# Designing an antibody against the trigger factor FKBP-type domain

Target, the FKBP-type PPIase domain of Prochlorococcus marinus trigger factor: GDIAVVSFSGTYDDDGSAIEGGSSESMDVDLEDGQMIPGFVEGIIGMSLGSEKTVDCHFPDDYSKEDARGRKASFVINLKELKTRELP

Starting antibody Fv: VH: EVQLVQSGAEVKKPGASVKVSCKASGYTFTKYRMHWVRQAPGQGLEWIGGINPENGDTFYRRKFQGRVTMTADTSTSTVYMELSSLRSEDTAVYYCARVLYWYGDIIAYWGQGTLVTVSS VL: DVQVTQSPSSLSASVGDRVTITCRSSQSLQYMFGINLLSWYLHKPGKAPQLLIYEASNRASGVPDRFSGSGSGTDFTLTISSLQPEDFATYYCQQLRGRSLTFGQGTKVEIK

Computed backbone of the complex, before any changes:
């Protein structure tokens, strides 16, 4: 149950526009979490601490935000910390 | 049509275990996470945990860690929840529930519920 | 764990009344893309729970438009604009931001 602390910014591939709510200077991302769009968590796995990577993602055709549906996106992700979640 | 059909009611003594089944149909079984939620008499809904049928990964509420086991049988499209060391406080209706979208954990489709009664 | 607390615990109202139920979270439920990870459910005795609202404000398929959700961050509201006889039930919020997907304690709505 590792948690990655990342910064990121995302743009749509088709027009280069910024994704609304698609950037953060710091966010805790659970690497076993199913809440992220396809590709995002997968792209973080294997990153080195302090490294930057551009991760390709694809919004599902039935995604809840209408203006994102079916669109491809690119996220520039920086891995800031890696935490191990302690279980009781 | 998404359907989740659970096994029938169980009566158990304290200290025993119970295994409730949830047979899924109407969708690609391995594509969607499955959750378990219970409601004891006079109480609210309580999330127990979930399973990803694709790979068998489980995630349990801390309270149930060590007493609950969830498994999936892809050949029968069935998820199981086993709760051990039963106490009277475990008397509840237990629901399996499938997520709305293949990503995320919005619970949308529910089984009919299984009453588990724990009494001496 | 992220906790959610509902208010009130119960209420009585007449058919046609506007009903408001609140859900307050111990931590922000806002996630990527401005999405608030909060769901609302209706639960009647002897029946399975029913999803009403997801992501704070989206009505699930088949849910009447008298049900609406609002709020962001830590404070959320379920509104029933004109209460109907079939709406007596217990309503639950559920947070999905934390690892434990906890429910609120429930709000019982009784129709006079």
């Amino acid at each position: 149950g590792d948690i990655a602390v990342v910064s990121f910014s995302g743009t749509y591939d088709d027009d280069g526009s910024a994704i609304e709510g698609g950037s953060s200077e710091s966010m805790d991302v659970d690497l076993e979490d199913g809440q992220m769009i396809p590709g995002f968590v997968e792209g973080i796995i294997g990153m080195s601490l302090g490294s930057e990577k551009t991760v390709d993602c694809h919004f599902p055709d039935d995604y809840s935000k209408e203006d994102a549906r079916g669109r491809k996106a690119s996220f520039v992700i920086n891995l800031k910390e890696l935490k191990t979640r302690e279980l009781p | 049509e998404v359907q989740l059909v659970q096994s029938g009611a169980e009566v158990k003594k304290p200290g025993a275990s119970v295994k409730v089944s949830c047979k899924a149909s109407g969708y690609t079984f391995t594509k969607y996470r499955m959750h378990w939620v219970r409601q004891a008499p006079g109480q609210g809904l309580e999330w127990i945990g979930g399973i990803n049928p694709e790979n068998g990964d489980t995630f349990y509420r801390r309270k149930f860690q060590g007493r609950v086991t969830m498994t999936a049988d892809t050949s029968t499209s069935t998820v199981y929840m086993e709760l051990s060391s039963l106490r009277s406080e475990d008397t509840a209706v237990y629901y399996c529930a499938r997520v709305l979208y293949w990503y995320g954990d919005i619970i949308a489709y529910w089984g009919q519920g299984t009453l588990v009664t724990v009494s001496s | 764990d992220v906790q959610v607390t509902q208010s009130p615990s119960s209420l009585s109202a007449s058919v046609g009344d506007r009903v408001t139920i609140t859900c307050r979270s111990s931590q922000s439920l806002q996630y990527m893309f401005g999405i608030n990870l909060l769901s609302w459910y209706l639960h009647k005795p002897g029946k399975a729970p029913q999803l009403l609202i997801y992501e704070a404000s989206n009505r699930a398929s088949g849910v009447p438009d008298r049900f609406s959700g609002s709020g962001s961050g830590t404070d959320f509201t379920l509104t029933i604009s004109s209460l109907q006889p079939e709406d007596f039930a217990t309503y639950y919020c559920q947070q999905l931001r934390g690892r434990s997907l906890t429910f609120g304690q429930g709000t019982k709505v009784e129709i006079k």

The site includes a hydrophobic patch around target Phe8, Met27, Met36 and Phe40, with loops bearing Gln35, Pro60 and Tyr63 and an acidic stretch at Asp30 and Glu32. The antibody approaches mainly through CDR-L1 and CDR-H3.

Antibody residues are labelled HC (heavy chain) or LC (light chain), and unlabelled residues belong to the target. Numbering is sequential along each chain. All structures and binding effects here come from computation, not experiment. Each variant is built on and compared with the baseline, the best design so far.

## Variant 1

Problem: LC Tyr31 in CDR-L1 rests against Met27, Gln35 and Met36. What does LC p.Tyr31Trp do?

Solution: It underperforms in silico. No reliable pose emerges, so poor fit of the larger ring is only a guess.

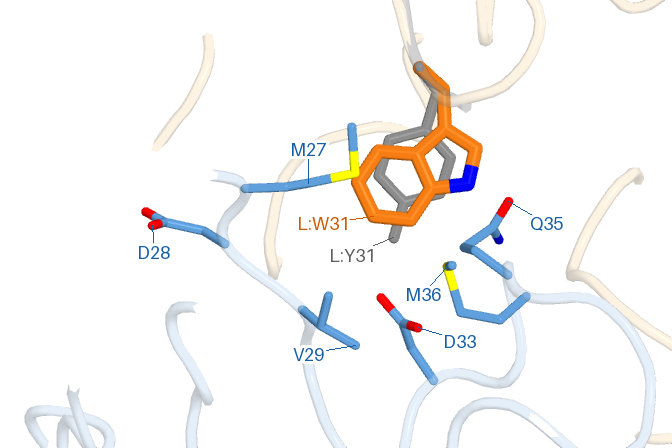
LC p.Tyr31Trp, with the old side chain gray, the new one orange, and target residues including Met27, Gln35 and Met36 blue. Dashes in these pictures mark polar contacts in a single prediction; some don't hold up in repeat predictions, and the text doesn't count them.

## Variant 2

Problem: LC Leu96 in CDR-L3 grazes Gln35. How does LC p.Leu96Thr compare?

Solution: Predicted binding is essentially unchanged, so the baseline stays. A backbone hydrogen bond to Gln35 appears, but HC Asp105 loses its own bond to Gln35 and HC Tyr101 no longer packs against Asp62. These changes may cancel.

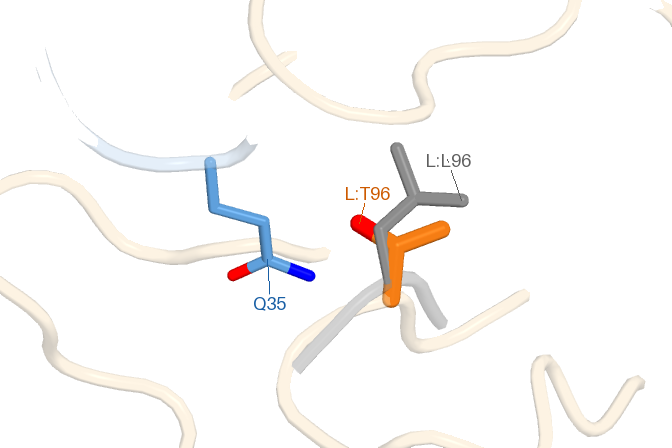
LC p.Leu96Thr beside target Gln35.

## Variant 3

Problem: HC Asp105 in CDR-H3 hydrogen-bonds to Gln35, while LC Ser100 in CDR-L3 has no consistent target contact. What follows from HC p.Asp105Asn + LC p.Ser100Pro?

Solution: The pair brings a predicted gain and enters the baseline. HC Asn105 keeps the Gln35 bond and adds one to the Asp33 backbone. LC Pro100 brushes Arg85, to which LC Arg99 gains a backbone hydrogen bond. Removing negative charge near an acidic loop may help, as may stiffening CDR-L3, but this variant cannot separate the effects.

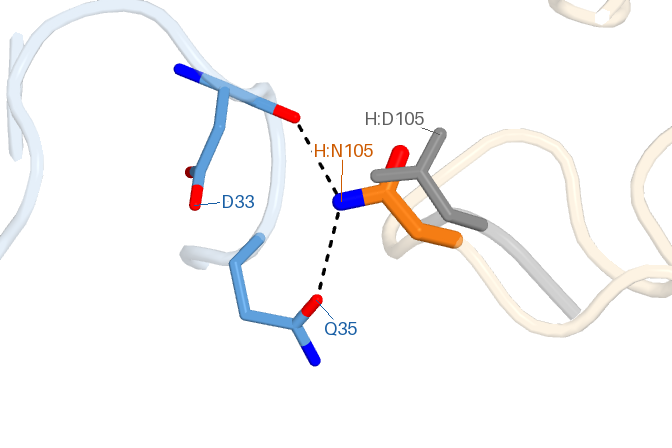
HC p.Asp105Asn with target Asp33 and Gln35.

## Variant 4

Problem: HC Trp102 in CDR-H3 lies against Pro38 and Pro60, and LC Tyr31 against Met27, Gln35 and Met36. How does HC p.Trp102Ile + LC p.Tyr31Ser fare?

Solution: This is a poorer predicted binder. HC Ile102 holds no lasting contact, and LC Ser31 only skims Met27 and Gln35. Lost aromatic packing at either or both positions is the likely cause.

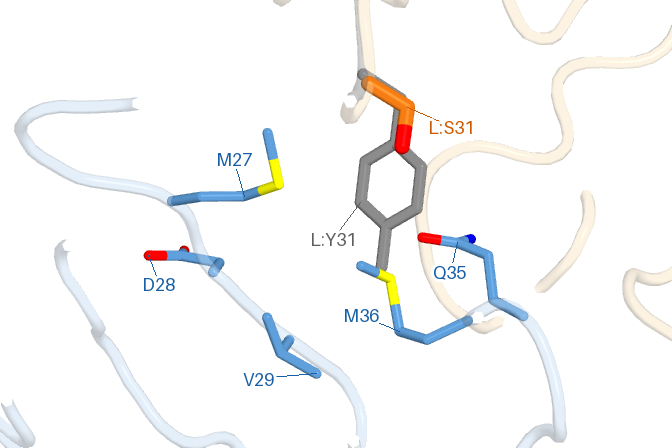
LC p.Tyr31Ser with target Met27, Gln35 and Met36.

## Variant 5

Problem: HC Gly104 in CDR-H3 shares a backbone-to-backbone hydrogen bond with Gly34. What happens with HC p.Gly104Ser?

Solution: It outperforms the baseline in silico and is carried forward. Light contact with Gly34 and Gln35 replaces that bond, and HC Asn105 now packs against Gln35. Serine, being less flexible than glycine, may settle the loop.

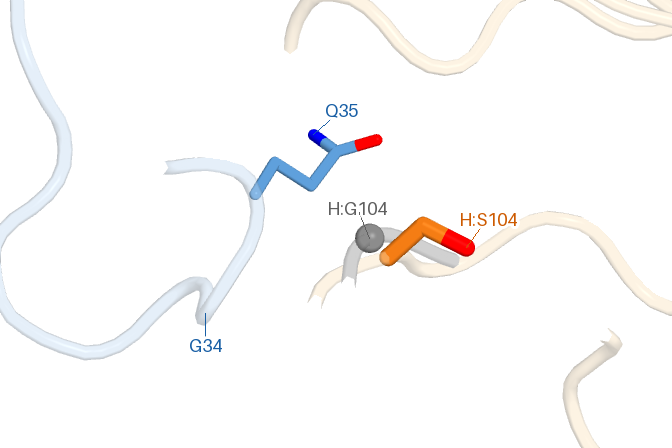
HC p.Gly104Ser beside target Gly34 and Gln35.

## Variant 6

Problem: LC Leu96 now makes a backbone hydrogen bond to Gln35. What is the effect of LC p.Leu96Asn?

Solution: The prediction is about level, and leucine stays. Asparagine keeps that bond and adds another to Gln35. HC Asn105 also gains a backbone bond to Gln35, and LC Arg99 a salt bridge to Glu32. New polar contacts may only repay the cost of shedding water.

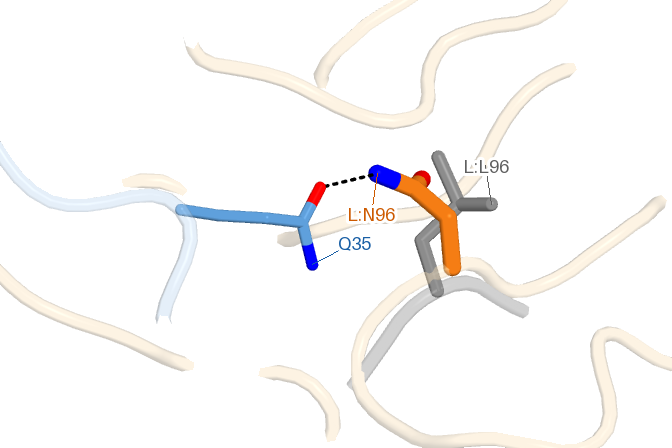
LC p.Leu96Asn beside target Gln35.

## Variant 7

Problem: LC Tyr31 sits against Met27, Gln35 and Met36. Where does LC p.Tyr31Asn leave the design?

Solution: The predicted loss is large, and the complex cannot be placed with confidence. A small amide probably cannot replace a ring against the methionines.

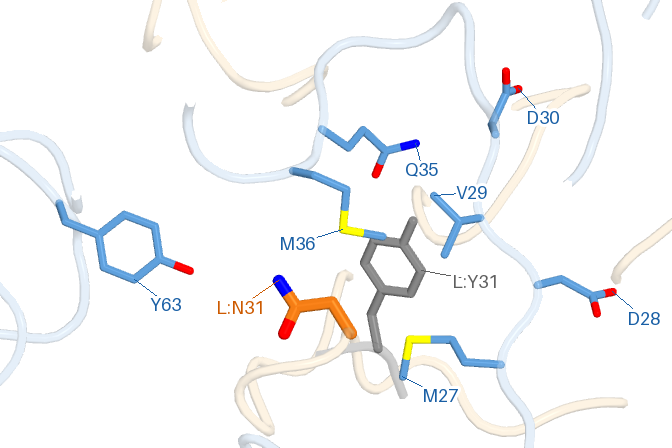
LC p.Tyr31Asn with target Met27, Gln35, Met36 and Tyr63.

## Variant 8

Problem: LC Pro100 has no persistent target contact in the current baseline. How does LC p.Pro100Thr perform?

Solution: It underperforms in silico, although threonine also stays off the target. LC Arg99 gains packing and a salt bridge with Glu32, while framework HC Arg62 loses its salt bridge to Glu86. Proline may act indirectly, by shaping the loop.

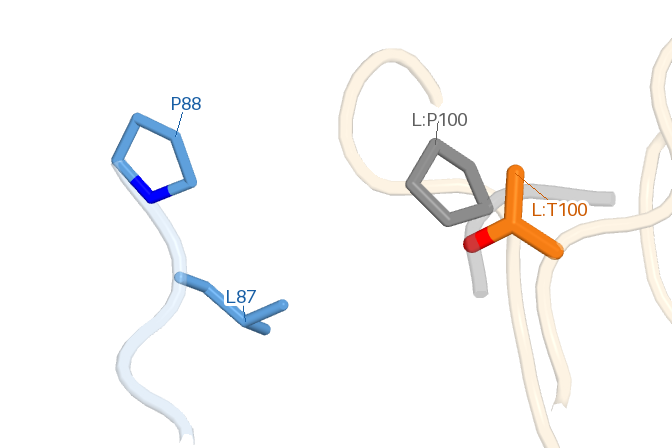
LC p.Pro100Thr with target Leu87 and Pro88.

## Variant 9

Problem: HC Trp102 covers Pro38 and Pro60, and LC Tyr31 meets Met27, Gln35 and Met36. What comes of HC p.Trp102Val + LC p.Tyr31Lys?

Solution: The result is a far poorer predicted binder. HC Val102 merely grazes Asp62, and LC Lys31 hydrogen-bonds to the Asp28 backbone, which LC Arg97 releases. HC Arg33 gains a bond to the Asp33 backbone, while HC Arg62 loses its Glu86 salt bridge. The new bonds apparently cannot replace aromatic packing, though each mutation's share is unknown.

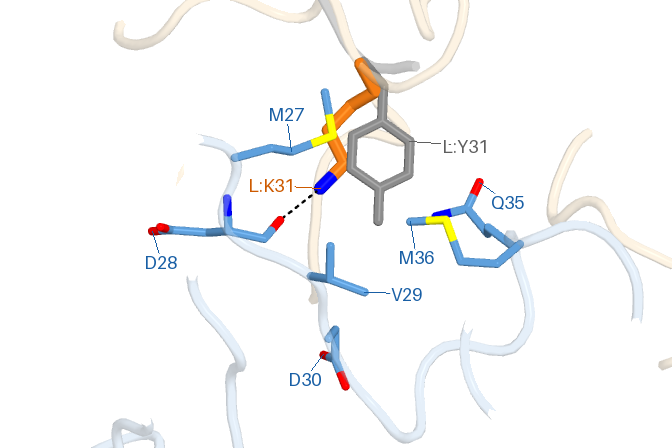
LC p.Tyr31Lys with target Met27, Asp28 and Met36.

## Variant 10

Problem: LC Gly34 in CDR-L1 lightly contacts Gly21. What does LC p.Gly34Asn do?

Solution: It yields a predicted gain and joins the baseline. Asparagine only brushes Glu20, Gly21 and Lys65. Elsewhere, HC Arg33 packs against target Gly34 and bonds to its backbone, LC Arg99 gains a salt bridge to Glu32, and LC Phe33 loses its packing with Lys65. The benefit may come from a subtle reseating of the antibody.

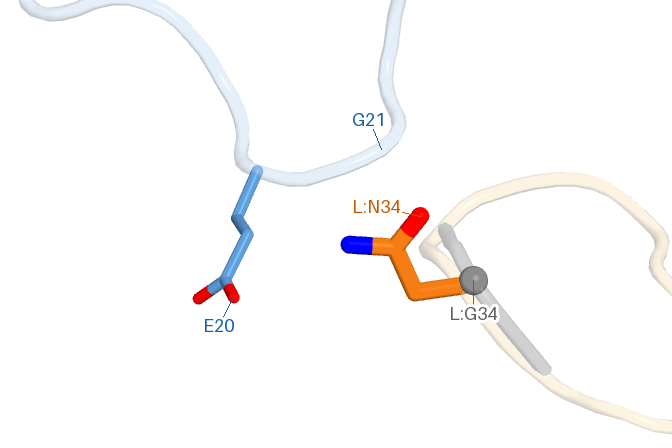
LC p.Gly34Asn beside target Glu20 and Gly21.

## Variant 11

Problem: HC Arg33 in CDR-H1 leans on Gly34 and hydrogen-bonds to its backbone. How does HC p.Arg33Glu compare?

Solution: A predicted loss follows. Glutamate finds no stable contact, and LC Arg99 trades its Asp30 and Glu32 salt bridges for one with Asp33. A shorter, negative side chain probably suits this acidic region poorly.

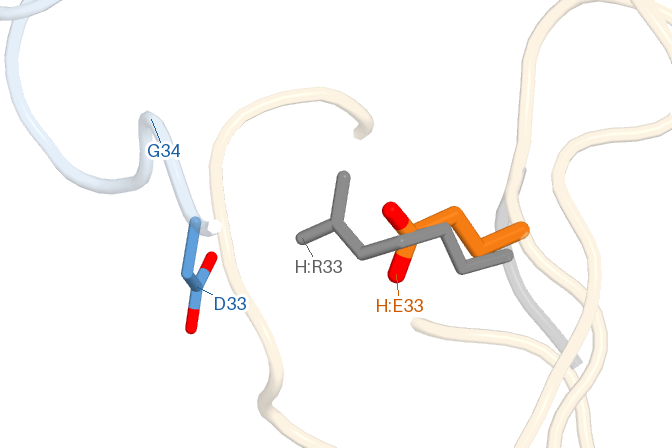
HC p.Arg33Glu with target Asp33 and Gly34.

## Variant 12

Problem: LC Ile35 in CDR-L1 nestles against Tyr63 and Lys65. What happens with LC p.Ile35Thr?

Solution: It roughly ties in silico and is not kept. Threonine retains just a faint contact with Lys65, HC Arg62 gains packing with Pro88, and LC Arg99 loses its Glu32 salt bridge. The isoleucine's packing seems to contribute little.

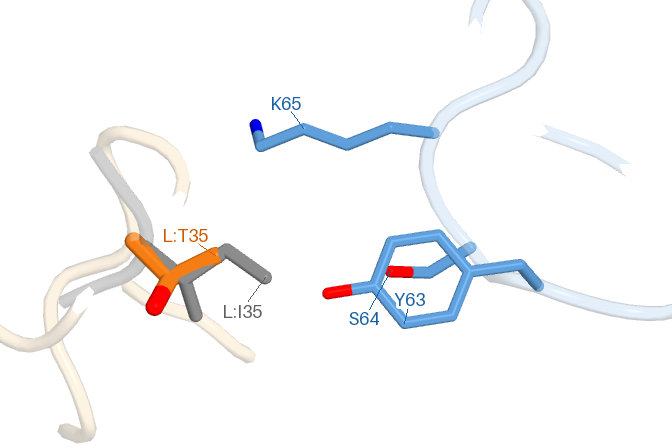
LC p.Ile35Thr with target Tyr63, Ser64 and Lys65.

## Variant 13

Problem: LC Tyr31 now rests on Met27 and Met36. What is the effect of LC p.Tyr31Glu?

Solution: It underperforms in silico by a wide margin. Glutamate still reaches both methionines, but HC Arg33 lets go of Gly34, and HC Tyr103 loses its bond to the Asp62 backbone. Placing a charge against nonpolar side chains, near Asp28 and Asp30, is probably costly.

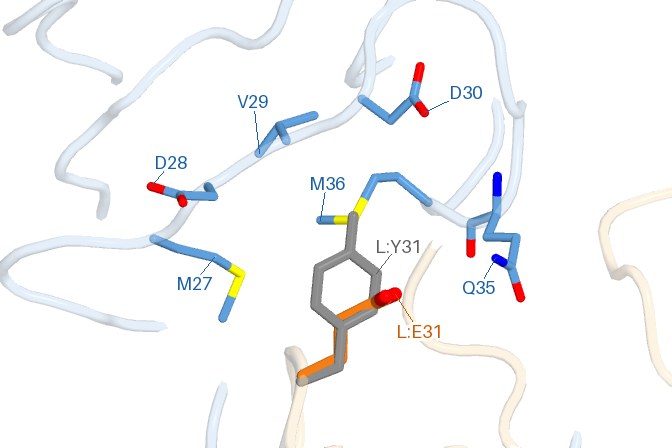
LC p.Tyr31Glu with target Met27, Asp28, Asp30 and Met36.

## Variant 14

Problem: LC Arg99 in CDR-L3 forms salt bridges with Asp30 and Glu32. It also makes packing contact and a backbone hydrogen bond with the like-charged Arg85. How does LC p.Arg99Tyr fare?

Solution: It is a poorer predicted binder. Tyrosine only skims Asp30, Asp33, Gly34 and Arg85, and HC Asn105 loses its bond to the Asp33 backbone. The lost interactions likely outweigh any relief from repulsion.

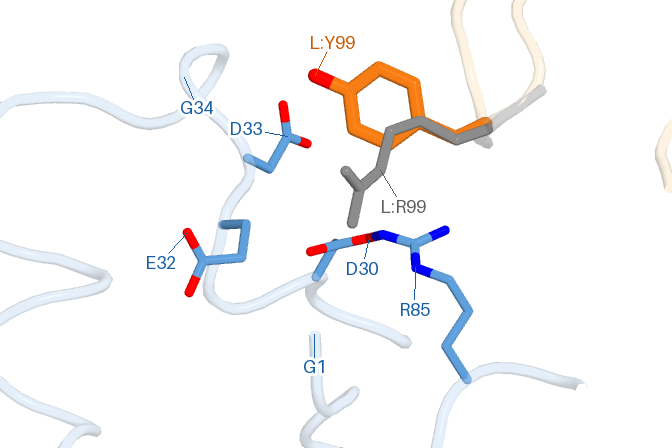
LC p.Arg99Tyr with target Asp30, Glu32 and Arg85.

## Variant 15

Problem: HC Tyr101 in CDR-H3 grazes Asp62 and Ser64, while LC Met32 in CDR-L1 sits among Phe8, Met27, Met36 and Phe40. What follows from HC p.Tyr101Phe + LC p.Met32Lys?

Solution: The pair causes a large predicted loss. Both new residues keep the same neighbours, and HC Asn105 shifts its bond from the Asp33 backbone to the side chain. Burying lysine's charge in a hydrophobic pocket is the likelier cause, though neither mutation is tested alone.

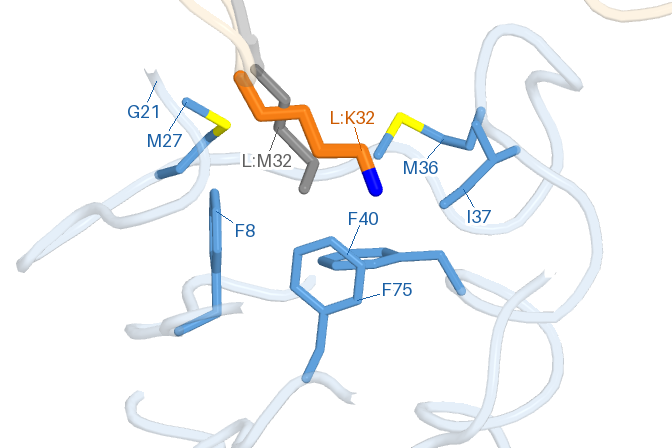
LC p.Met32Lys with target Phe8, Met27, Met36 and Phe40.

## The resulting design and what the target favors

Best design: VH: EVQLVQSGAEVKKPGASVKVSCKASGYTFTKYRMHWVRQAPGQGLEWIGGINPENGDTFYRRKFQGRVTMTADTSTSTVYMELSSLRSEDTAVYYCARVLYWYSNIIAYWGQGTLVTVSS VL: DVQVTQSPSSLSASVGDRVTITCRSSQSLQYMFNINLLSWYLHKPGKAPQLLIYEASNRASGVPDRFSGSGSGTDFTLTISSLQPEDFATYYCQQLRGRPLTFGQGTKVEIK

It carries HC p.Gly104Ser + HC p.Asp105Asn + LC p.Gly34Asn + LC p.Ser100Pro. It is a far better predicted binder than the starting antibody, with a confidently modelled interface.

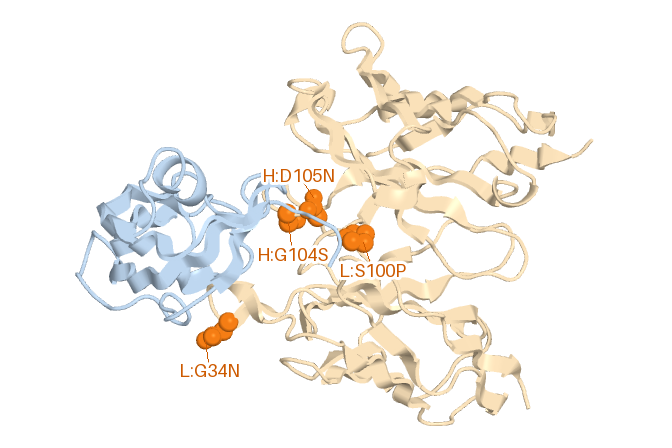
The whole final complex, with the target pale blue, the antibody pale orange and the mutated side chains as orange spheres.

The predictions favor an uncharged, largely aromatic core: LC Tyr31 against Met27 and Met36, and probably nonpolar LC Met32 in the pocket and HC Trp102 over the prolines, although those two are mutated only in pairs. LC Phe33 and HC Tyr103 also pack against the target but are untested.

Around the acidic stretch, they favor arginine at HC 33 and LC 99, and possibly a neutral amide at HC 105. HC Ser104, LC Asn34 and LC Pro100 are preferred despite little direct contact, perhaps because they shape their loops.

The predictions argue against larger, smaller or charged replacements for LC Tyr31, charge in the hydrophobic pocket, and an acid at HC 33. Extra hydrogen bonds from LC 96 to Gln35 bring no clear predicted gain.